# Side-chain swaps in an antibody Fv designed against a DUF2218 protein

The target was a DUF2218 domain-containing protein from unclassified Porticoccaceae.

Target sequence, possibly a single domain: MQIATSCFETLKAISYLKKFCRHFAHKLPTKFDHTGGYVDFPFGDCWLRIKGNVITIRLEAETSDSLAKMEGVVGSHMERFAFRDEVKLSWVRQ

Starting heavy (HC) and light (LC) variable domains, each numbered sequentially: VH: EVQLVESGGGVVQPGRSLRLSCAASGFTIRGYDLHWVRQAPGRGLEWVAVIWDFLPLPHYVDSVKGRFTISRDNSKNTLYLQMNSLRAEDTAVYFCASHNLEDGDGLRYWGQGTLVTVSS VL: DIQMTQSPSSLSASVGDRVTITCRASQSFTDALNWYQQKPGKAPNLLIFAADDLHSGVPSRFSGSGSGTEFTLTISSLQPEDFAAYYCLQNYNSPYTFGQGTRLEIK

Here is the predicted structure of the unmutated complex.
């Protein structure tokens, strides 16, 4: 199991979580509410959690290559949804 | 500025094939879901197909499954629709469309459309 | 598949009127519903996404509401430039489906 995490602070945490999860819900199994979300990618799992003004994203994949794909897809989408806050994600691997 | 430009429309007989292209400029199509939408003359809009940014299997409206193939070439920044075994009911203006993610998955960008006419 | 039934199919109204267009879904979903405006000979333009979110640059007289099976587009004070066809689109499940459209005529 390969694991990566990232987090960032924003006053719009709930809005960004909703946009992110809605985007994937129409094409992948997805569950979310105002506190967190989950997206079932073909190559890994994506968990989101809001605590206060912080969104934490946890990625899980079987291989390092799949985890890198997860970081790319999830990172680029979240950065585009959060464009107005100029968010840049960095990933910490375990 | 973002532009989508369709080409490849024309008049063809039933049973023949046609390939549509949609050239994008002002953004790279890599990372976007891309759609074809059609509109028969005097009729409403019909969603036709989507090719995803990272998923391998495109989706289609049932009436075109097995006959149409959506594809993309990221190096040419171009979306394609291969239309085989064309029927009269495929006659329509074909639009390509894309989202920008700031508007959720709303189709923000559209081409001008290209007319495909299938008649004897 | 989700079918979208749009009403009315055509509508004639005066400048300044409040206009409402409705889409009903054959299956319930939360808010994956978009509204588009299309003028003759042009591509559609996005008005509203996620049932009630206004695309930037769209006049504030346009609003959307609804969830579940019934969604509405409202123009609070009709202007001459609002003459167009209007379509809803569900993008909750593939295949995505449009309503059949509403032609809005001014007068």
């Amino acid at each position: 199991m390969q694991i990566a995490t990232s987090c960032f602070e924003t006053l719009k945490a709930i809005s960004y979580l909703k946009k992110f999860c809605r985007h994937f819900a129409h094409k992948l199994p997805t569950k979310f509410d105002h506190t967190g979300g989950y997206v079932d990618f073909p190559f890994g799992d994506c968990w989101l959690r809001i605590k206060g003004n912080v969104i934490t994203i946890r990625l899980e994949a079987e291989t390092s290559d799949s985890l890198a794909k997860m970081e790319g897809v999830v990172g680029s989408h979240m950065e585009r949804f959060a464009f107005r806050d100029e968010v840049k994600l960095s990933w910490v691997r375990q | 500025e973002v532009q989508l430009v369709e080409s490849g429309g024309g008049v063809v007989q039933p049973g023949r094939s046609l390939r549509l292209s949609c050239a994008a400029s002002g953004f790279t199509i890599r990372g976007y879901d891309l759609h074809w939408v059609r509109q028969a003359p005097g009729r409403g809009l019909e969603w036709v197909a989507v090719i995803w940014d990272f998923l391998p299997l495109p989706h289609y409206v049932d009436s075109v499954k097995g006959r149409f193939t959506i594809s993309r070439d990221n190096s040419k920044n171009t979306l394609y629709l291969q239309m085989n075994s064309l029927r009269a009911e495929d006659t329509a203006v074909y639009f390509c469309a894309s989202h920008n993610l700031e508007d959720g998955d709303g189709l923000r960008y559209w081409g001008q459309g290209t007319l495909v006419t299938v008649s004897s | 598949d989700i079918q979208m039934t749009q009403s009315p199919s055509s509508l004639s109204a005066s400048v300044g009127d409040r206009v409402t267009i409705t889409c009903r879904a054959s299956q319930s979903f939360t808010d994956a519903l978009n509204w588009y405006q299309q003028k003759p000979g042009k591509a559609p333009n996005l008005l509203i996404f996620a049932a009630d979110d206004l695309h930037s640059g769209v006049p504030s007289r346009f609003s959307g509401s609804g969830s579940g099976t019934e969604f509405t587009l409202t123009i609070s004070s009709l202007q001459p430039e609002d003459f167009a066809a209007y379509y809803c689109l569900q993008n909750y499940n593939s295949p995505y489906t449009f309503g059949q459209g509403t032609r809005l005529e001014i007068k």

All structures and effects on binding described here were computed, not measured.

## 1. HC Tyr32→Ala and HC Asp105→Glu

Carrying HC Tyr32→Ala and HC Asp105→Glu, the candidate was predicted to bind far more weakly than its parent, the starting design. Tyr32 in CDR-H1 had only grazed target Arg80, whereas Asp105 in CDR-H3 had hydrogen-bonded to target His23 and His26. The candidate could not be placed reliably, and neither swap could be singled out.

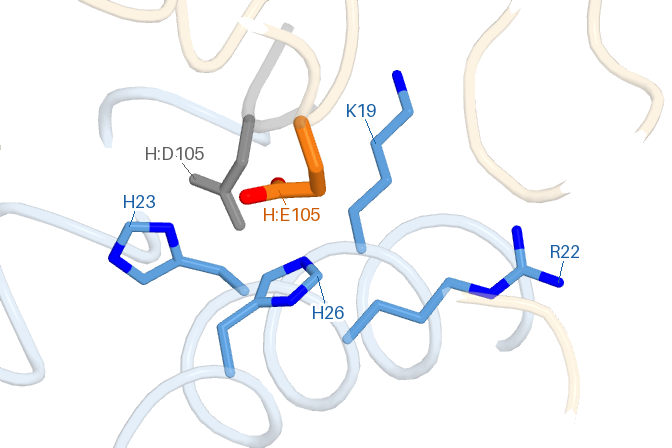
HC Asp105→Glu near target Lys19, Arg22, His23 and His26, with the old side chain gray, the new one orange and target residues blue. Each close-up shows one of several predicted models, with close polar atoms joined by dashes; the text goes by what most predictions agree on, which may be fewer bonds.

## 2. HC Trp52→Ser

Following HC Trp52→Ser, predicted binding fell sharply. The CDR-H2 indole had rested against target Lys27, and without it no dependable binding mode emerged. Serine was probably too small to cover the lysine's aliphatic stem.

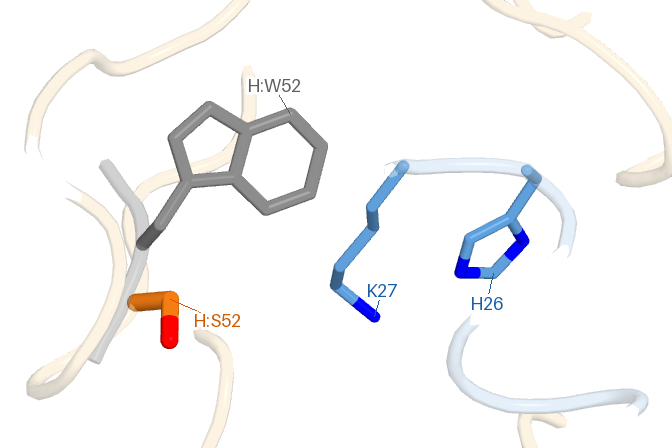
HC Trp52→Ser with target His26 and Lys27.

## 3. LC Tyr96→Gln

The LC Tyr96→Gln variant's predicted engagement with the target faded. The CDR-L3 ring had made only marginal contact with target His26, which hardly explained why the candidate's placement became uncertain. The starting design remained the parent.

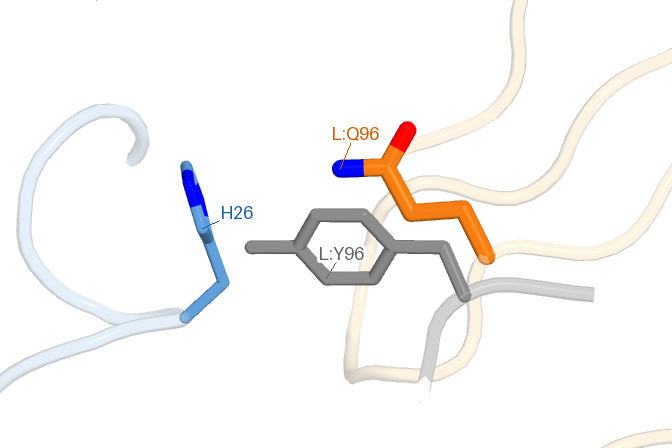
LC Tyr96→Gln with target His26.

## 4. HC Leu101→Tyr

Modelled binding after HC Leu101→Tyr was stronger, and this candidate became the parent. The CDR-H3 leucine had lain against target His23, His77, Arg80 and Phe81. Tyrosine kept the last three contacts and added hydrogen bonds to His77 and Arg80, suggesting that this helical patch suited a ring with a polar tip.

Elsewhere, HC Phe54 gained contact with target His77, and HC Asp105 traded its hydrogen bond to target His26 for one to the His23 backbone.

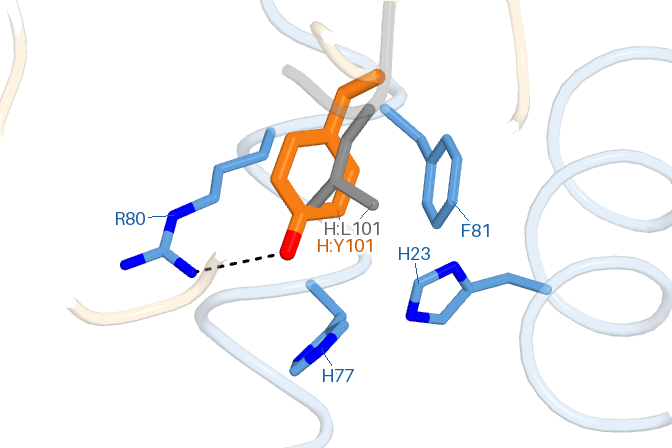
HC Leu101→Tyr with target His23, His77, Arg80 and Phe81.

## 5. HC Trp52→Phe and LC Ser94→Asp

Carrying HC Trp52→Phe and LC Ser94→Asp, the Fv formed a much weaker predicted interaction, with no well-defined orientation. Trp52 had by then contacted both His26 and Lys27 of the target, while Ser94 in CDR-L3 had no stable partner. The smaller ring was a plausible cause, although the added charge could not be excluded.

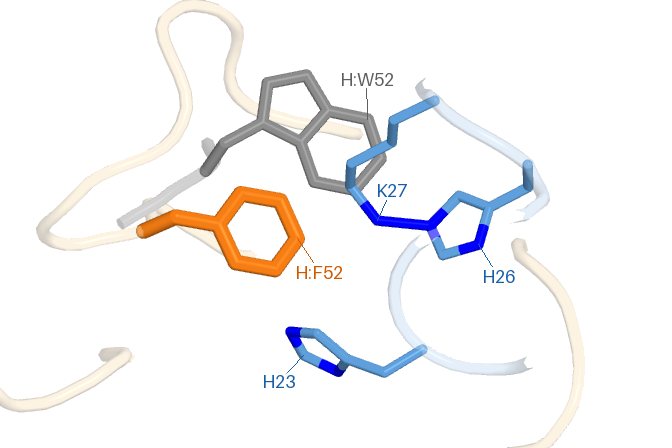
HC Trp52→Phe with target His23, His26 and Lys27.

## 6. HC Leu55→Tyr and LC Phe49→His

Following HC Leu55→Tyr and LC Phe49→His, the target was predicted to be bound better, and both swaps were carried forward. Leu55 in CDR-H2 had leaned on target Lys27, Leu28 and Pro42, whereas tyrosine merely brushed the first two. In the LC framework, histidine contacted target Lys19 as phenylalanine had.

These local contacts did not explain the gain, which could not be assigned to either swap. Further away, HC Asp53 acquired a hydrogen bond to target His23, as did the LC Asn91 backbone to target His26. Lost were the Phe54 and Tyr101 links to His77 and the Asp105 bond to the His23 backbone, all gained in candidate 4.

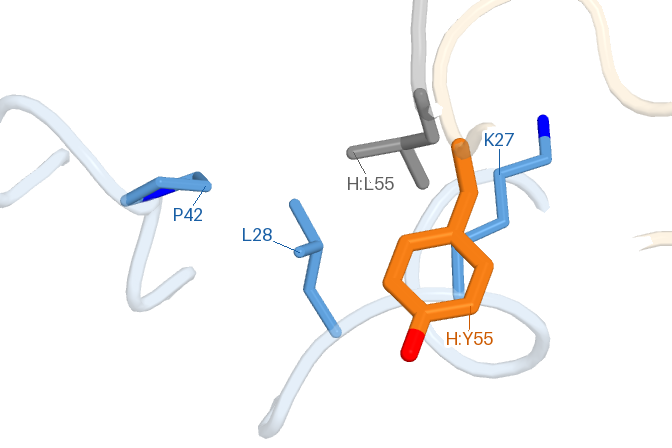
HC Leu55→Tyr with target Lys27, Leu28 and Pro42.

## 7. HC Asp33→Glu

The HC Asp33→Glu variant's computed engagement dropped steeply. The CDR-H1 aspartate had formed a salt bridge with target Lys27, and the candidate had no credible docking arrangement. Because the charge was conserved, the extra methylene probably displaced the carboxylate or crowded its neighbors.

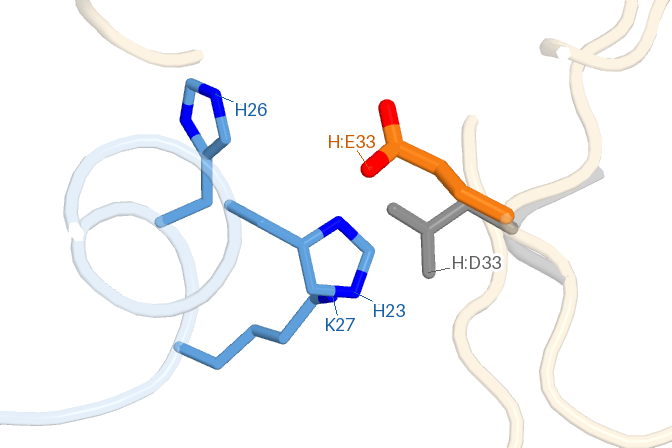
HC Asp33→Glu, overlaid on the parent's pose, with target His23, His26 and Lys27.

## 8. LC Tyr92→Trp

Predicted binding after LC Tyr92→Trp was weaker. Both rings only skimmed target His26 from CDR-L3, so the added bulk brought no new interaction, and the contacts left the decline unexplained.

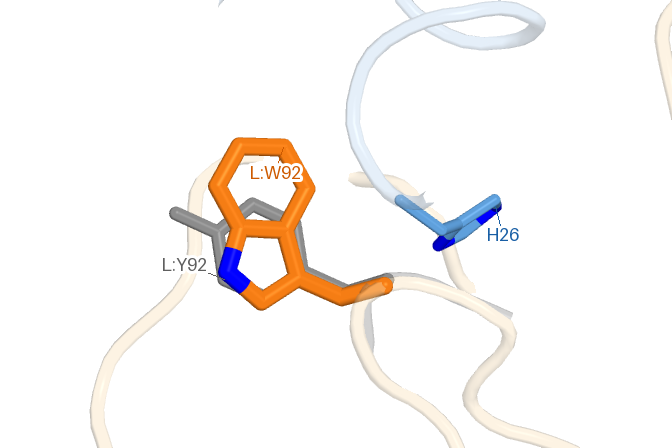
LC Tyr92→Trp with target His26.

## 9. LC Tyr96→Lys

Carrying LC Tyr96→Lys, the candidate was expected to bind more weakly than the parent. In this parent, Tyr96 lay against target His26 and hydrogen-bonded to it, whereas lysine scarcely reached it. As with glutamine, a flexible chain seemed a poor substitute for the ring.

HC Trp52 and LC Asn91 also lost their hold on target His26, and HC Asp53 its bond to target His23. New contacts from the HC Arg30 backbone to target Arg80 and from HC Tyr55 to target Pro42 evidently did not compensate.

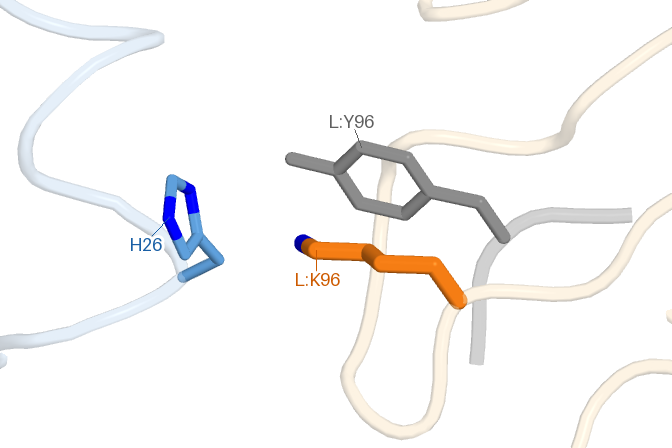
LC Tyr96→Lys with target His26.

## 10. HC Phe54→Trp

Following HC Phe54→Trp, modelled binding declined. The CDR-H2 phenylalanine had sat among target Leu28, Phe41, Pro42, Phe43 and Val73. Tryptophan occupied the same hydrophobic pocket, reaching Phe24 but losing Pro42. The larger ring may have fitted less well, though the contacts alone did not establish this.

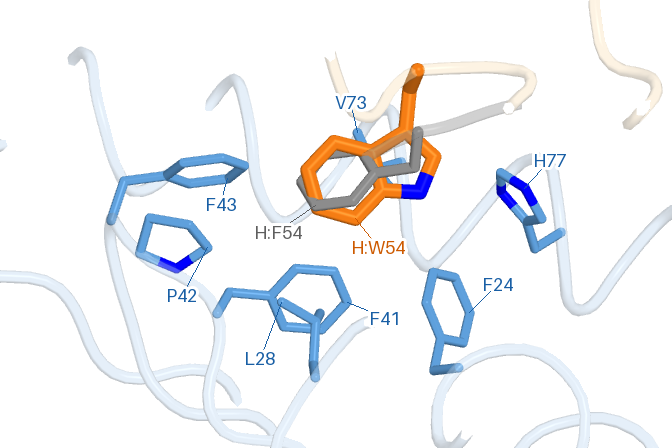
HC Phe54→Trp with target Phe24, Leu28, Phe41, Pro42, Phe43 and Val73.

## 11. HC Trp52→Ser and HC Phe54→Gly

With HC Trp52→Ser and HC Phe54→Gly, predicted engagement diminished greatly, and no reliable complex was obtained. The swaps removed the rings that had covered target His26 and Lys27 and filled the hydrophobic pocket. Since Trp52→Ser alone had caused a large loss in candidate 2, the cost of the glycine remained unknown.

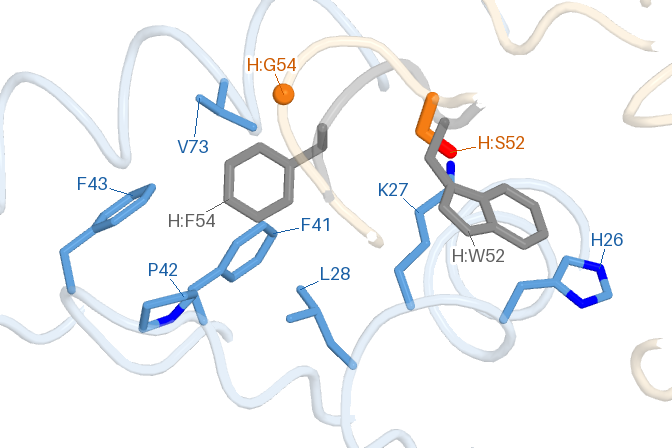
HC Trp52→Ser and HC Phe54→Gly, overlaid on the parent's pose, with target His26, Lys27, Leu28, Phe41, Phe43 and Val73.

## 12. HC Asp53→Tyr and HC Tyr101→Asp

Computed binding after HC Asp53→Tyr and HC Tyr101→Asp was far weaker, and the Fv's position was unresolved. Asp53 in CDR-H2 had hydrogen-bonded to target His23 and His77 and paired with Lys27, while Tyr101 had covered target His77, Arg80 and Phe81. Losing either the carboxylate or the aromatic surface could have been responsible.

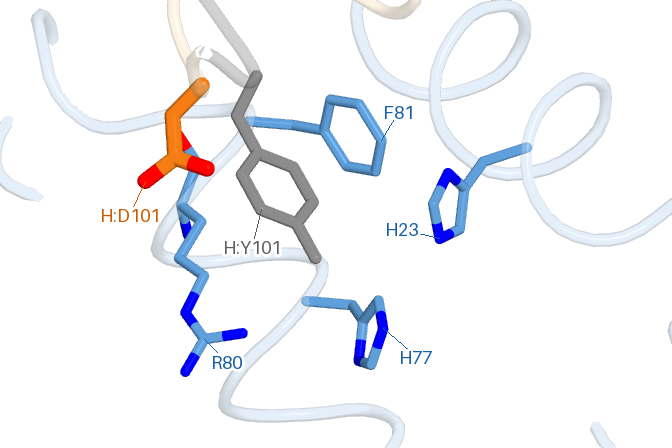
HC Tyr101→Asp, overlaid on the parent's pose, with target His23, His77, Arg80 and Phe81.

## 13. HC Asp33→Ser and HC Trp52→Arg

Carrying HC Asp33→Ser and HC Trp52→Arg, the candidate had a much weaker predicted interaction and no trustworthy placement. Both original residues had engaged target Lys27. Together, the swaps removed a salt bridge and introduced a positive charge near the lysine, a probably unfavorable combination whose parts were not separated.

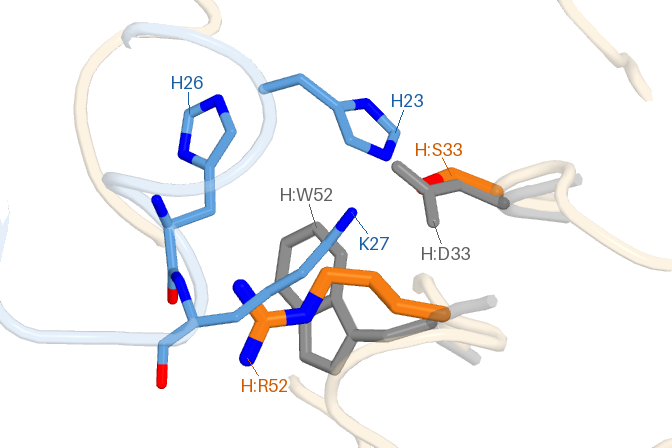
HC Asp33→Ser and HC Trp52→Arg, overlaid on the parent's pose, with target His23, His26 and Lys27.

## 14. LC Asn91→Leu

Following LC Asn91→Leu, the target was predicted to be bound far less well, with no settled geometry. Asn91 had bonded to target His26 through its backbone, which leucine could in principle also do. The effect may therefore have been indirect, perhaps through the shape of CDR-L3.

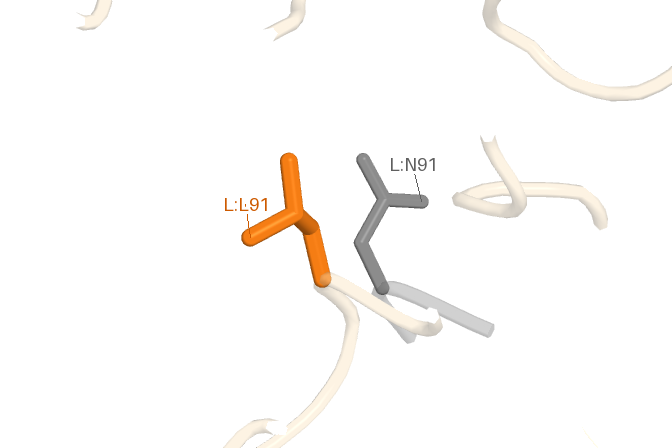
LC Asn91→Leu, with no target residue close enough to be drawn.

## 15. HC Tyr101→Phe

The HC Tyr101→Phe variant's modelled engagement weakened greatly. Phenylalanine still contacted target His77, Arg80 and Phe81 but lacked the hydrogen bond to Arg80. HC Asp53 also lost its bond to target His23, while HC Tyr55 gained contact with target Pro42. Together with the earlier advantage over leucine, this suggested that tyrosine's hydroxyl mattered more than aromaticity alone.

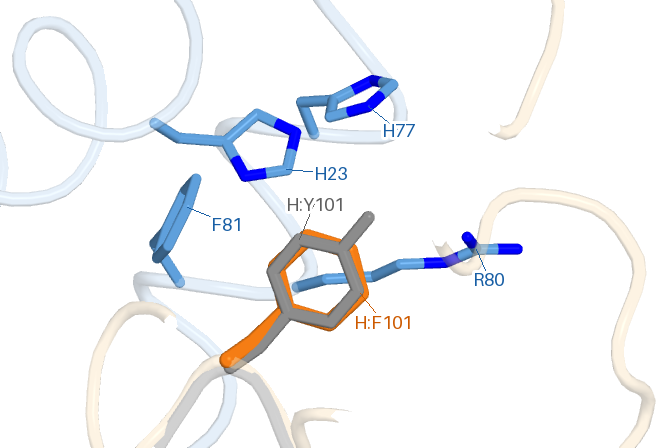
HC Tyr101→Phe with target His23, His77, Arg80 and Phe81.

## 16. LC Asn91→His and LC Tyr96→His

Predicted binding after LC Asn91→His and LC Tyr96→His was weaker. Both original residues had hydrogen-bonded to target His26, and both histidines touched it only lightly, which may explain the decline without identifying either swap as the cause. HC Asp53 lost its bond to target His23, although HC Asp105 regained that residue's backbone and HC Tyr55 reached target Pro42.

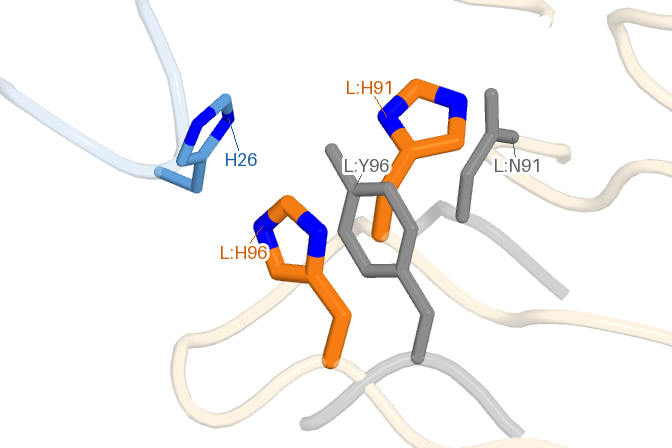
LC Asn91→His and LC Tyr96→His with target His26.

## 17. HC Tyr55→His and LC Tyr92→Ile

Carrying HC Tyr55→His and LC Tyr92→Ile, the Fv was predicted to bind far more weakly and could not be positioned with confidence. Tyr55 had only brushed target Lys27 and Leu28, and Tyr92 target His26. Such light contacts did not account for so large a loss.

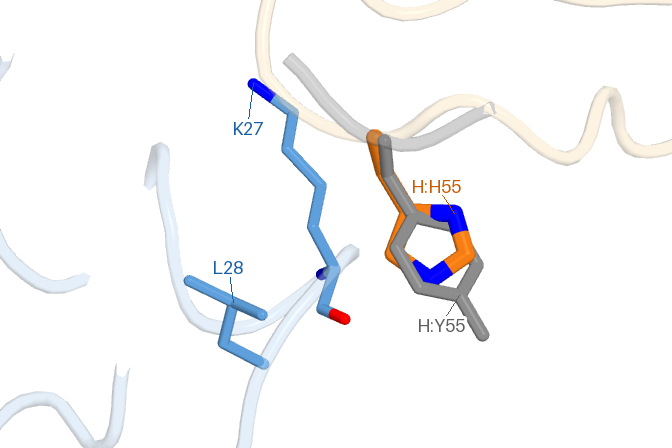
HC Tyr55→His, overlaid on the parent's pose, with target Lys27 and Leu28.

## The final design and the target's preferences

Candidate 6 was the best overall, combining HC Leu55→Tyr, HC Leu101→Tyr and LC Phe49→His. Its predicted binding was far stronger than that of the starting design, although confidence in the modelled interface was only moderate.

Final sequences: VH: EVQLVESGGGVVQPGRSLRLSCAASGFTIRGYDLHWVRQAPGRGLEWVAVIWDFYPLPHYVDSVKGRFTISRDNSKNTLYLQMNSLRAEDTAVYFCASHNYEDGDGLRYWGQGTLVTVSS VL: DIQMTQSPSSLSASVGDRVTITCRASQSFTDALNWYQQKPGKAPNLLIHAADDLHSGVPSRFSGSGSGTEFTLTISSLQPEDFAAYYCLQNYNSPYTFGQGTRLEIK

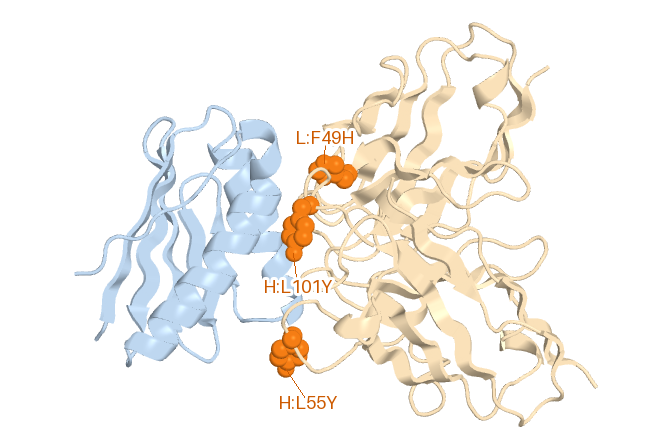
The final complex, with the target pale blue, the Fv pale orange and side chains that differ from the start as orange spheres.

The predictions favored aromatic side chains of particular size and polarity. These were tyrosine at HC 101, hydrogen-bonded to target Arg80; phenylalanine at HC 54, in the hydrophobic pocket; tryptophan at HC 52, against target His26 and Lys27; and tyrosine at LC 96, also against His26. Asparagine was preferred at LC 91, where the backbone bonded to His26.

Acidic residues complemented the target's basic, histidine-rich helices. HC Asp33 and Asp53 paired with target Lys27, and HC Asp105 bonded to target His23, though only Asp33 was varied alone. Salt bridges from HC Glu102 to target Arg84 and from LC Asp31 to target Arg22 went untested, and HC Tyr55 and LC His49 were favored only as a pair.

The predictions argued against shrinking HC 52, enlarging HC 54, lengthening the acid at HC 33, removing the hydroxyl at HC 101 and placing flexible chains at LC 96. Even swaps of lightly contacting residues, such as LC Tyr92→Trp, could lower predicted binding.